Refitting a Helical Minibinder to a Thiol:Disulfide Interchange Protein

The target is a thiol:disulfide interchange protein from Alteromonadaceae, a family of enzymes that handle disulfide bonds in other proteins. The site poses a mixed chemical problem. One part is a greasy helix surface, another is a set of loops carrying exposed backbone, and positively charged arginines sit close to both. A binder has to bury nonpolar side chains without leaving the polar groups around them unsatisfied. All structures and binding outcomes described here are computed, not measured in a laboratory.

Target sequence: MKKLLSLFLLSLTSFTLQAVEWQEDVHYEVIADKASAKPQVMEFFSFWCPACNAVEPIVKQMQSRLEAQGVRFDKVHVNFMHFATPETQEAATRAMMIGKVLKREGELNQAIFDRIHKQRGHIVSEQDLQAVFSASGVSTEEYGKMRDSFGVNSLTAKNNKWIDEYRSKLTRGVPAFIVNGKYRATFTRDMTPDQVIELVVWLAGQK

The binder is a 68-residue helical minibinder, and this is the first working design: QKEDEKEKKKKEIERLAFFIIMLIQQFEYADYKIKNGENPKKYKKMREEVLEELIEVIKELIEVLKQL

Modelled complex:
């Protein structure tokens, strides 16, 4: 009696909710024939984009999970949105790369987002980005030195090469998640933040 | 329990608000492509579809808010 009831209760607890079955053309689109040799997730975003700002906490959690699994995560800052001149958007890309070289990317990216979305400040030139960085303890002199460095130039060039390669595949704008160079994630209204992360992690394991 | 139900409603509000923000950005992007003459037939269709979905999600959010 007790053993049969325990087995029955274990059977009932085994009816866990199945993970969402991720479907092509519902939760992702195939944008290339072959996946990259090494797993990679790219987030295409803009600092001016309200949706990109809203998703940033989810993205930080997603990045942590992916990197713990050996999947590289790259933020790609775009220059083609209506929010600002291309020149100002490209200056923000360099600012992000300065933060990356300084190993303060997460903090300094957040400061740029906060200037635009929380403080209602304007970023219309590189001087505004220098002001954000100065308030975070990166002097104008250090900013200028880093901006012209080989490391920042190399990272900026890679960012811009990815824009050129994928721009035509960002059919719904930003934020966009490109996985293994082959999949573009699509989020549906029934998805929780955790499911957004699970989709991207699952795609990173796909060929 | 009443607190568990309130927490579920809060998470539902957060999910719907997140998706509304995403839809607004997609609408603005489609509008920008149309104004620039970039594949305007495709982006007019996209803008219409996004607006229809946005209306439905906003209605759903209103219903959840009425239950608080």
């Amino acid at each position: 009696m007790k053993k049969l009831l325990s087995l029955f209760l274990l059977s009932l607890t085994s009816f866990t909710l199945q993970a969402v079955e991720w479907q092509e053309d519902v939760h992702y689109e195939v944008i290339a024939d072959k996946a990259s040799a090494k797993p990679q997730v790219m987030e295409f975003f803009s600092f001016w984009c309200p949706a990109c700002n809203a998703v940033e906490p989810i993205v930080k959690q997603m990045q942590s999970r992916l990197e713990a699994q050996g999947v590289r995560f790259d933020k790609v800052h775009v220059n083609f949105m209506h929010f600002a001149t291309p020149e100002t958007q490209e200056a923000a890309t360099r600012a992000m790369m300065i933060g990356k070289v300084l190993k303060r990317e997460g903090e300094l990216n957040q400061a740029i987002f906060d200037r635009i979305h929380k403080q209602r400040g304007h970023i219309v030139s590189e001087q505004d980005l220098q002001a954000v960085f100065s308030a975070s303890g990166v002097s104008t002199e250090e900013y200028g030195k880093m901006r012209d460095s080989f490391g920042v130039n190399s990272l900026t060039a890679k960012n811009n090469k990815w824009i050129d390669e994928y721009r035509s595949k960002l059919t719904r704008g930003v934020p966009a998640f490109i996985v293994n160079g082959k999949y573009r994630a699509t989020f549906t209204r029934d998805m929780t933040p955790d499911q957004v992360i699970e989709l991207v992690v699952w795609l990173a394991g796909q060929k | 329990q009443k607190e568990d139900e309130k927490e579920k409603k809060k998470k539902e509000i957060e999910r719907l608000a997140f998706f509304i923000i995403m839809l607004i950005q997609q609408f603005e992007y489609a509008d920008y492509k149309i104004k620039n003459g970039e594949n305007p037939k495709k982006y007019k269709k996209m803008r219409e579809e996004v607006l229809e979905e946005l209306i439905e999600v906003i209605k759903e959010l209103i219903e959840v808010l009425k239950q608080l």

On the target, A51, A54, V55 and I58 form the greasy helix surface, while M81, H82, T171 to V174 and F187 to M191 lie in loops. The binder's helix 1 supplies most of the contacts, and helix 2 adds a few, including a salt bridge from E60 to target R189.

The first candidate carries R15W, in helix 1. In the working design, R15 hydrogen-bonds to the backbone of target R189 and packs against D190. Evaluated with R15W, this binder is predicted to bind more weakly than the working design, which stays unchanged. W15 still hydrogen-bonds to target backbone, at R189 and M191, and packs against R189, M191, P193 and V196. More contact does not mean better predicted binding here; losing a positive charge beside D190 may be part of the cost.

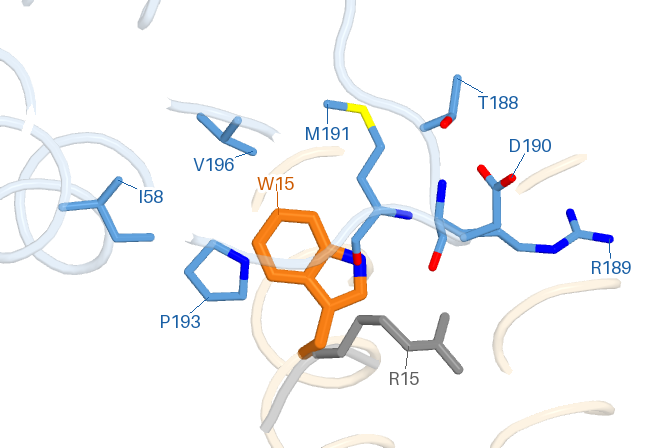
R15W in close-up, with the old side chain gray, the new one orange and target residues including R189, D190 and M191 blue. The close-ups each come from a single predicted structure, whose polar contacts are dashed; the text follows the consensus of the predictions, so the two can differ.

The next candidate is Y29G, also in helix 1. Y29 lies against target M81, R172 and G173. Predicted binding of this binder to the target, given Y29G, drops sharply, so Y29 remains. The model no longer settles on a reliable placement, leaving no new contacts to read. Glycine has no side chain to fill the space of the ring, which probably accounts for much of the loss.

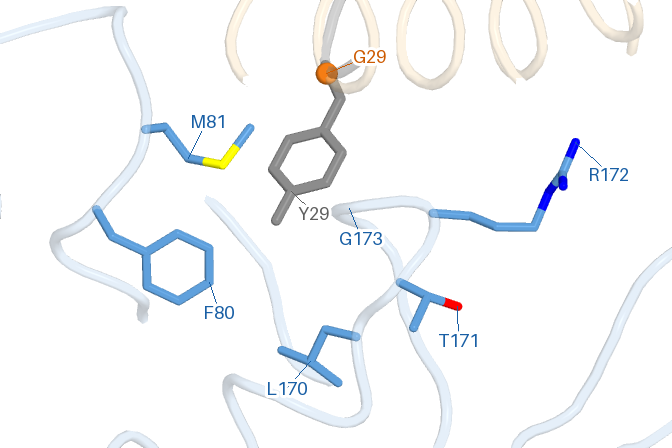
Y29G laid onto the earlier design's pose, near target M81, R172 and G173.

E53A moves to helix 2, where E53 only grazes target R189. As for E53A, the binder ends up with far worse predicted binding, and the mutation is dropped. Again the placement is unreliable. Alanine removes a negative charge near a positive one, but so slight a contact hardly explains so large a fall.

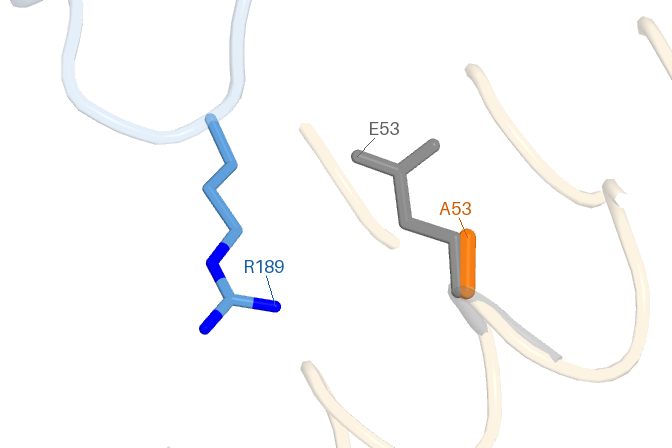
E53A laid onto the earlier design's pose, beside target R189.

Y32W swaps one aromatic residue for another in helix 1, where Y32 packs against target H82. With Y32W, predicted binding comes out about equal to that of the working design, which keeps its tyrosine. W32 packs against H82 too, so an aromatic side chain of either size seems to serve.

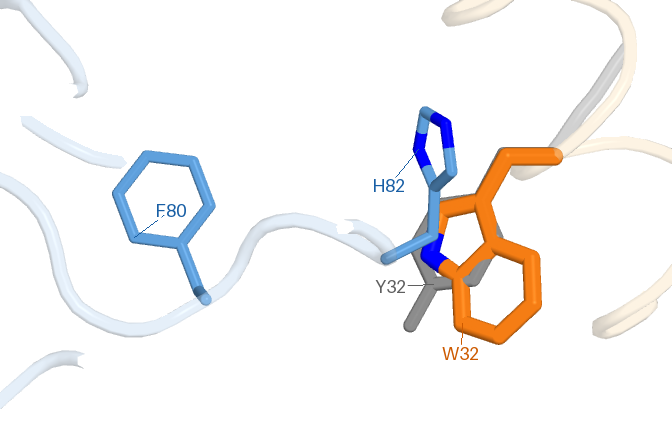
Y32W in close-up, with target F80 and H82.

Y32I tests the same position with an aliphatic side chain in place of the tyrosine that meets H82. With Y32I in place, binding to the target is predicted to be far weaker than for the working design, so Y32 stays. The model gives no dependable pose. Isoleucine is nonpolar but has no aromatic ring, a plausible reason for the loss.

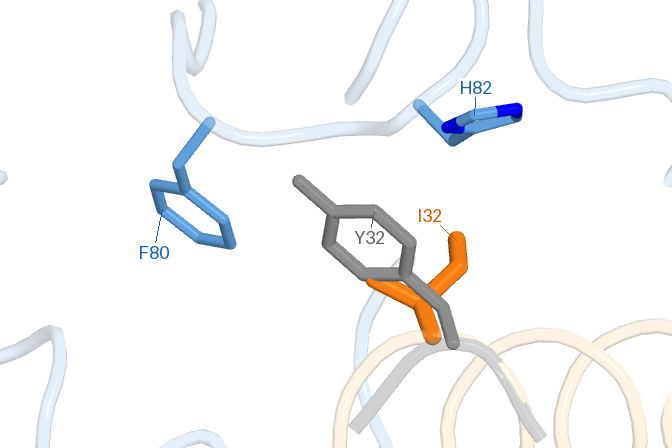
Y32I laid onto the earlier design's pose, near target F80 and H82.

Another candidate combines Q26F and Y32D, both in helix 1. Q26 hydrogen-bonds to target R172 and packs against it; Y32 packs against H82. Evaluated together, Q26F and Y32D give a binder predicted to bind much more weakly than the working design, and neither is kept. With no trustworthy pose, the contacts cannot divide the blame. The pair removes both a polar partner for R172 and the ring at H82.

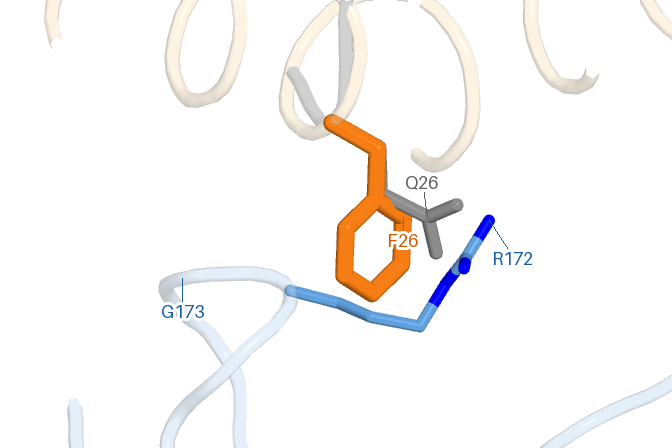
Q26F laid onto the earlier design's pose, near target R172 and G173.

Y29L and Y43T come as a pair. Y29, in helix 1, covers target M81, R172 and G173, while Y43, in helix 2, hydrogen-bonds to the backbone of T171. Given Y29L and Y43T, predicted binding falls steeply, and both tyrosines stay. No interface can be read with confidence. Both mutations remove an aromatic ring, but the share owed to each is unknown.

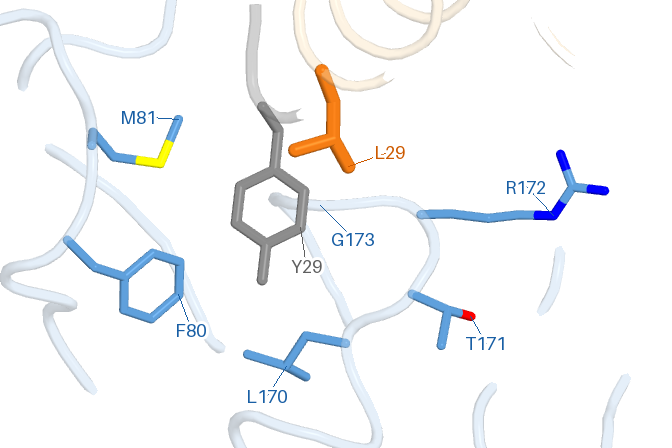
Y29L in close-up, with target residues including M81, T171, R172 and G173.

F19D puts a charged side chain in helix 1, where F19 packs against target T188 and R189. As for F19D, the binder ends up binding far worse by prediction, and F19 is retained. The modelled placement is not reliable. Aspartate could in principle attract R189, but that evidently does not make up for the lost nonpolar ring.

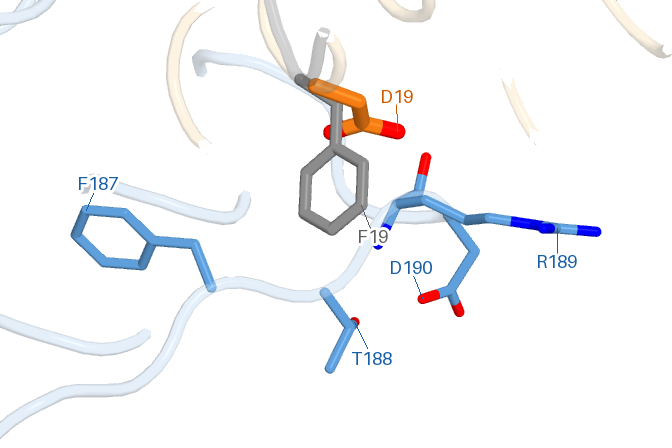
F19D laid onto the earlier design's pose, near target F187, T188 and R189.

Q25S and Y29F are made together in helix 1. Q25 packs against target C49 and A51, and Y29 against M81, R172 and G173. With Q25S and Y29F, binding comes out stronger than for the working design, again by prediction, so the pair becomes part of it. S25 makes only light contact around C49, P50, A51 and V174. F29 keeps its predecessor's contacts and adds T171, although Y43 loses its hydrogen bond to that residue's backbone. A less polar ring may suit the surface near M81, but the two mutations are not separated.

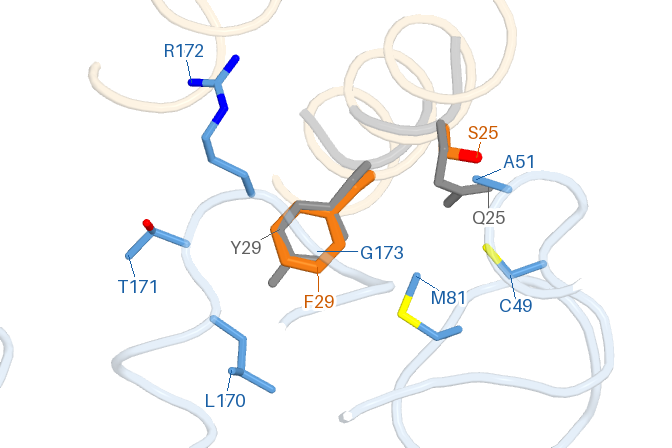
Y29F and Q25S in close-up, with target residues including C49, A51, M81 and R172.

F18L, in helix 1, is made on the design now carrying S25 and F29. There, F18 packs against target A54 and V55. With F18L in place, binding to the target is predicted to be stronger than for the working design, and L18 is adopted. It holds the same two contacts, while M22 shifts from P175 to F187. A smaller nonpolar side chain may fit better against these modest residues.

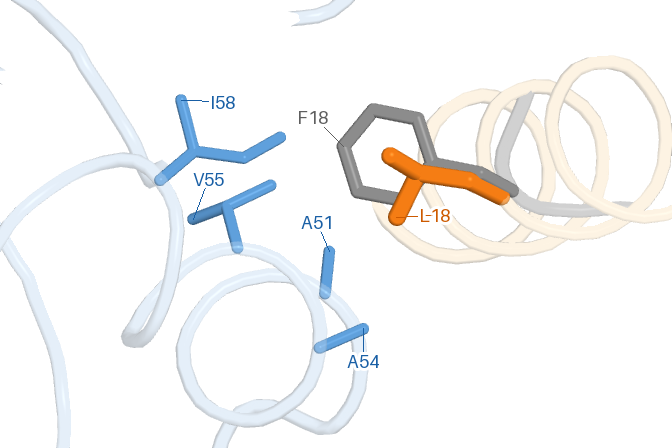
F18L in close-up, with target A51, A54, V55 and I58.

F19M revisits the residue that packs against target T188 and R189. Evaluated on the updated design, this binder is predicted to bind more weakly than the working design, so F19 stays. M19 still packs against R189 but loses T188, and M22 loses F187. Methionine is nonpolar, yet it lacks the flat aromatic face of phenylalanine, which may matter here.

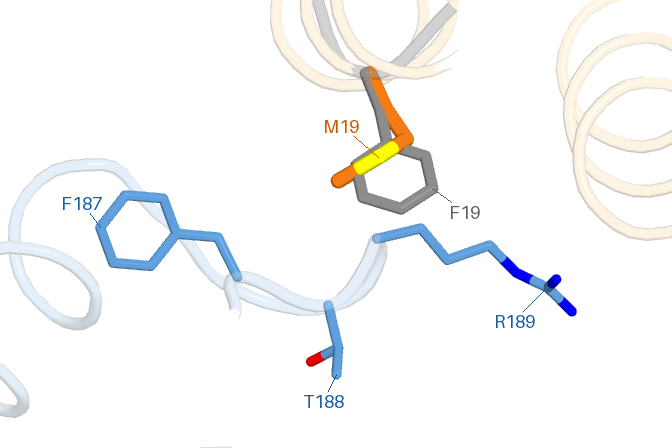
F19M in close-up, with target F187, T188 and R189.

L61A lies in helix 2, where L61 has no steady contact with the target. Predicted binding, given L61A, stays level, and the working design keeps its leucine. A61 makes no steady contact either, in keeping with the flat result.

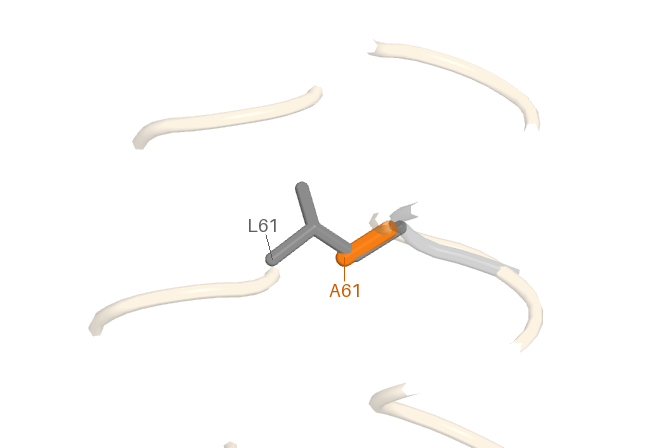
L61A in close-up, with no target residue near enough to draw.

Q67K sits near the end of helix 2, and Q67 likewise has no steady contact with the target. As for Q67K, the binder ends up binding about as well as before, by prediction, and Q67 is kept. K67 also stays clear of the target, so its added charge has no evident partner there.

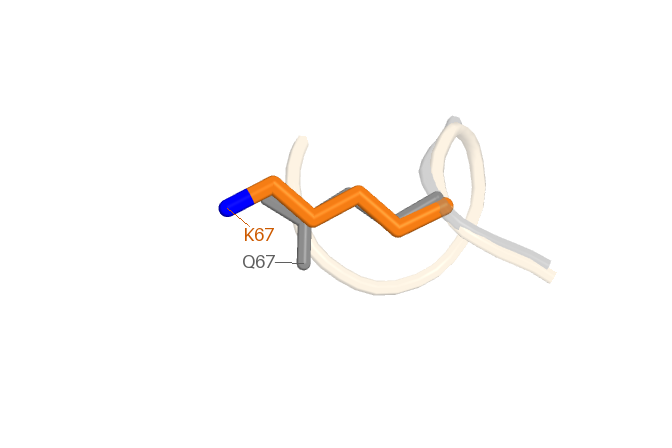
Q67K in close-up, with no target residue near enough to draw.

Y32W returns, now joined by N39D. Y32 packs against target H82, while N39, in the loop between the helices, has no steady contact. With Y32W and N39D, predicted binding comes out about equal to that of the working design, which is left as it was. W32 reaches M81 as well as H82, and Y43 regains its hydrogen bond to the backbone of T171, but M22 loses F187. These gains and losses may offset one another.

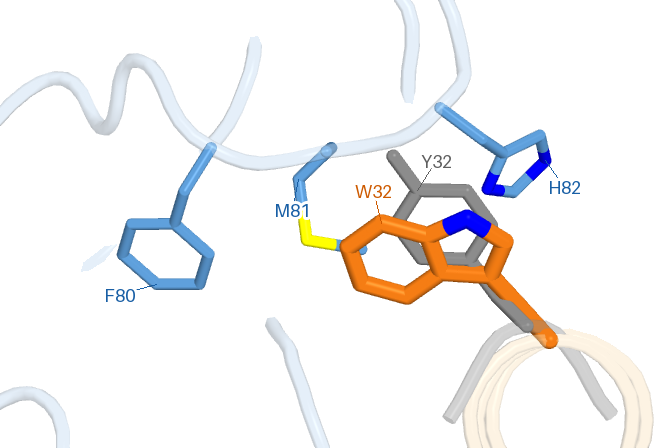
Y32W in close-up, with target F80, M81 and H82.

F19Q places a polar, uncharged side chain where F19 meets target T188 and R189. With F19Q in place, binding to the target is predicted to be far weaker than for the working design, and the phenylalanine stays. Q19 still packs against R189 but not T188, and nearby L18 loses V55. Replacing a nonpolar ring with a polar amide is the likely problem.

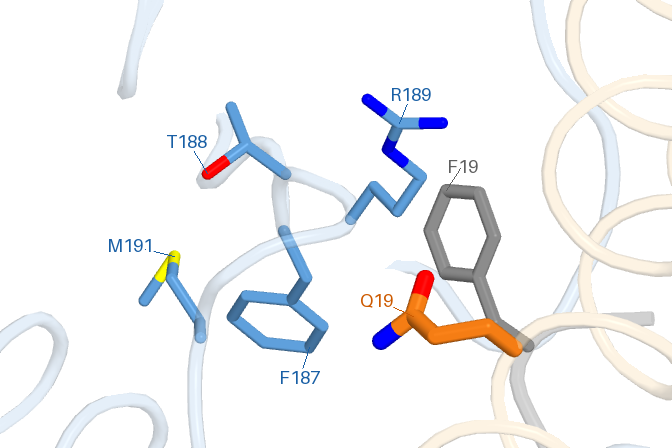
F19Q in close-up, with target F187, T188, R189 and M191.

R15T and Y32T shorten two helix 1 side chains at once. R15 hydrogen-bonds to the backbone of target R189, and Y32 packs against H82. Evaluated with both, this binder is predicted to bind more weakly than the working design, so neither is taken up. T15 only brushes R189 and its neighbors, and T32 hydrogen-bonds to H82 instead of packing on it. The loss of reach and of an aromatic ring could each contribute, but the pair cannot be split.

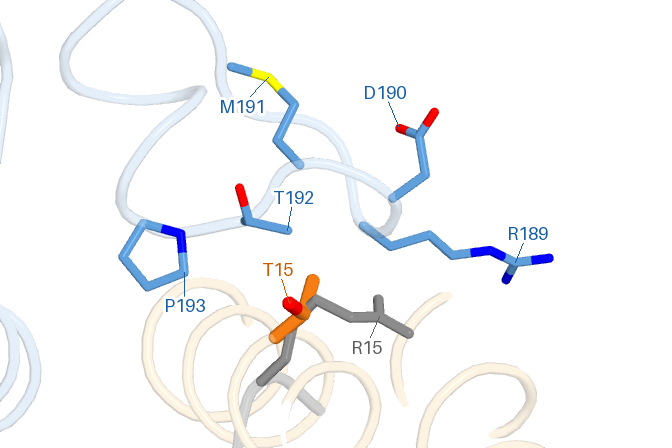
R15T in close-up, with target residues including R189, D190 and M191.

The best design overall is therefore the starting binder with F18L, Q25S and Y29F, and its predicted binding is far stronger than the start's: QKEDEKEKKKKEIERLALFIIMLISQFEFADYKIKNGENPKKYKKMREEVLEELIEVIKELIEVLKQL

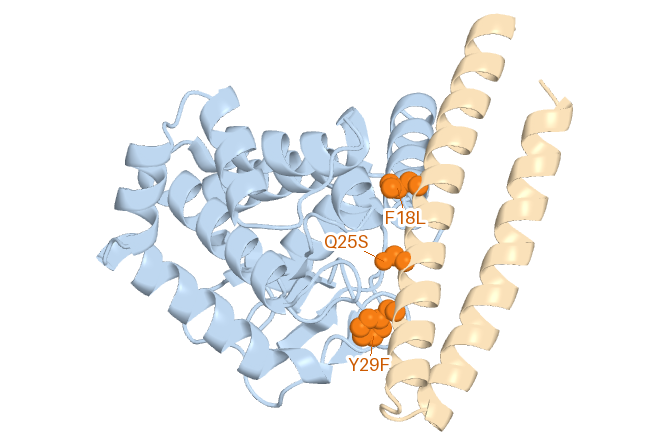
The whole final complex, with the target pale blue, the binder pale orange and the changed side chains shown as orange spheres.

What this target wants, as far as the predictions go, is a helix 1 that presents a well-fitted nonpolar face with selected polar contacts around it. At position 18, leucine is favored over phenylalanine against target A54 and V55. Position 19 calls for phenylalanine beside T188 and R189: methionine costs some predicted binding, and glutamine or aspartate much more. Position 29 should fill the space by M81 and R172; phenylalanine is favored, though its gain came together with Q25S, and glycine should be avoided.

At position 32, tyrosine and tryptophan both suit H82, while isoleucine does not; aspartate and threonine also fared poorly, but only alongside other mutations. Arginine is the best choice tried at position 15, where tryptophan falls short despite its extra contacts, and threonine was tested only in a pair. Keeping Q26, which hydrogen-bonds to R172, is prudent, though its role was never isolated. In helix 2, E53 is worth keeping even though its contact explains little, and E60's salt bridge with R189 is a sensible feature to preserve, though untested. Positions 61 and 67, away from the target, offer little to gain from the changes tried.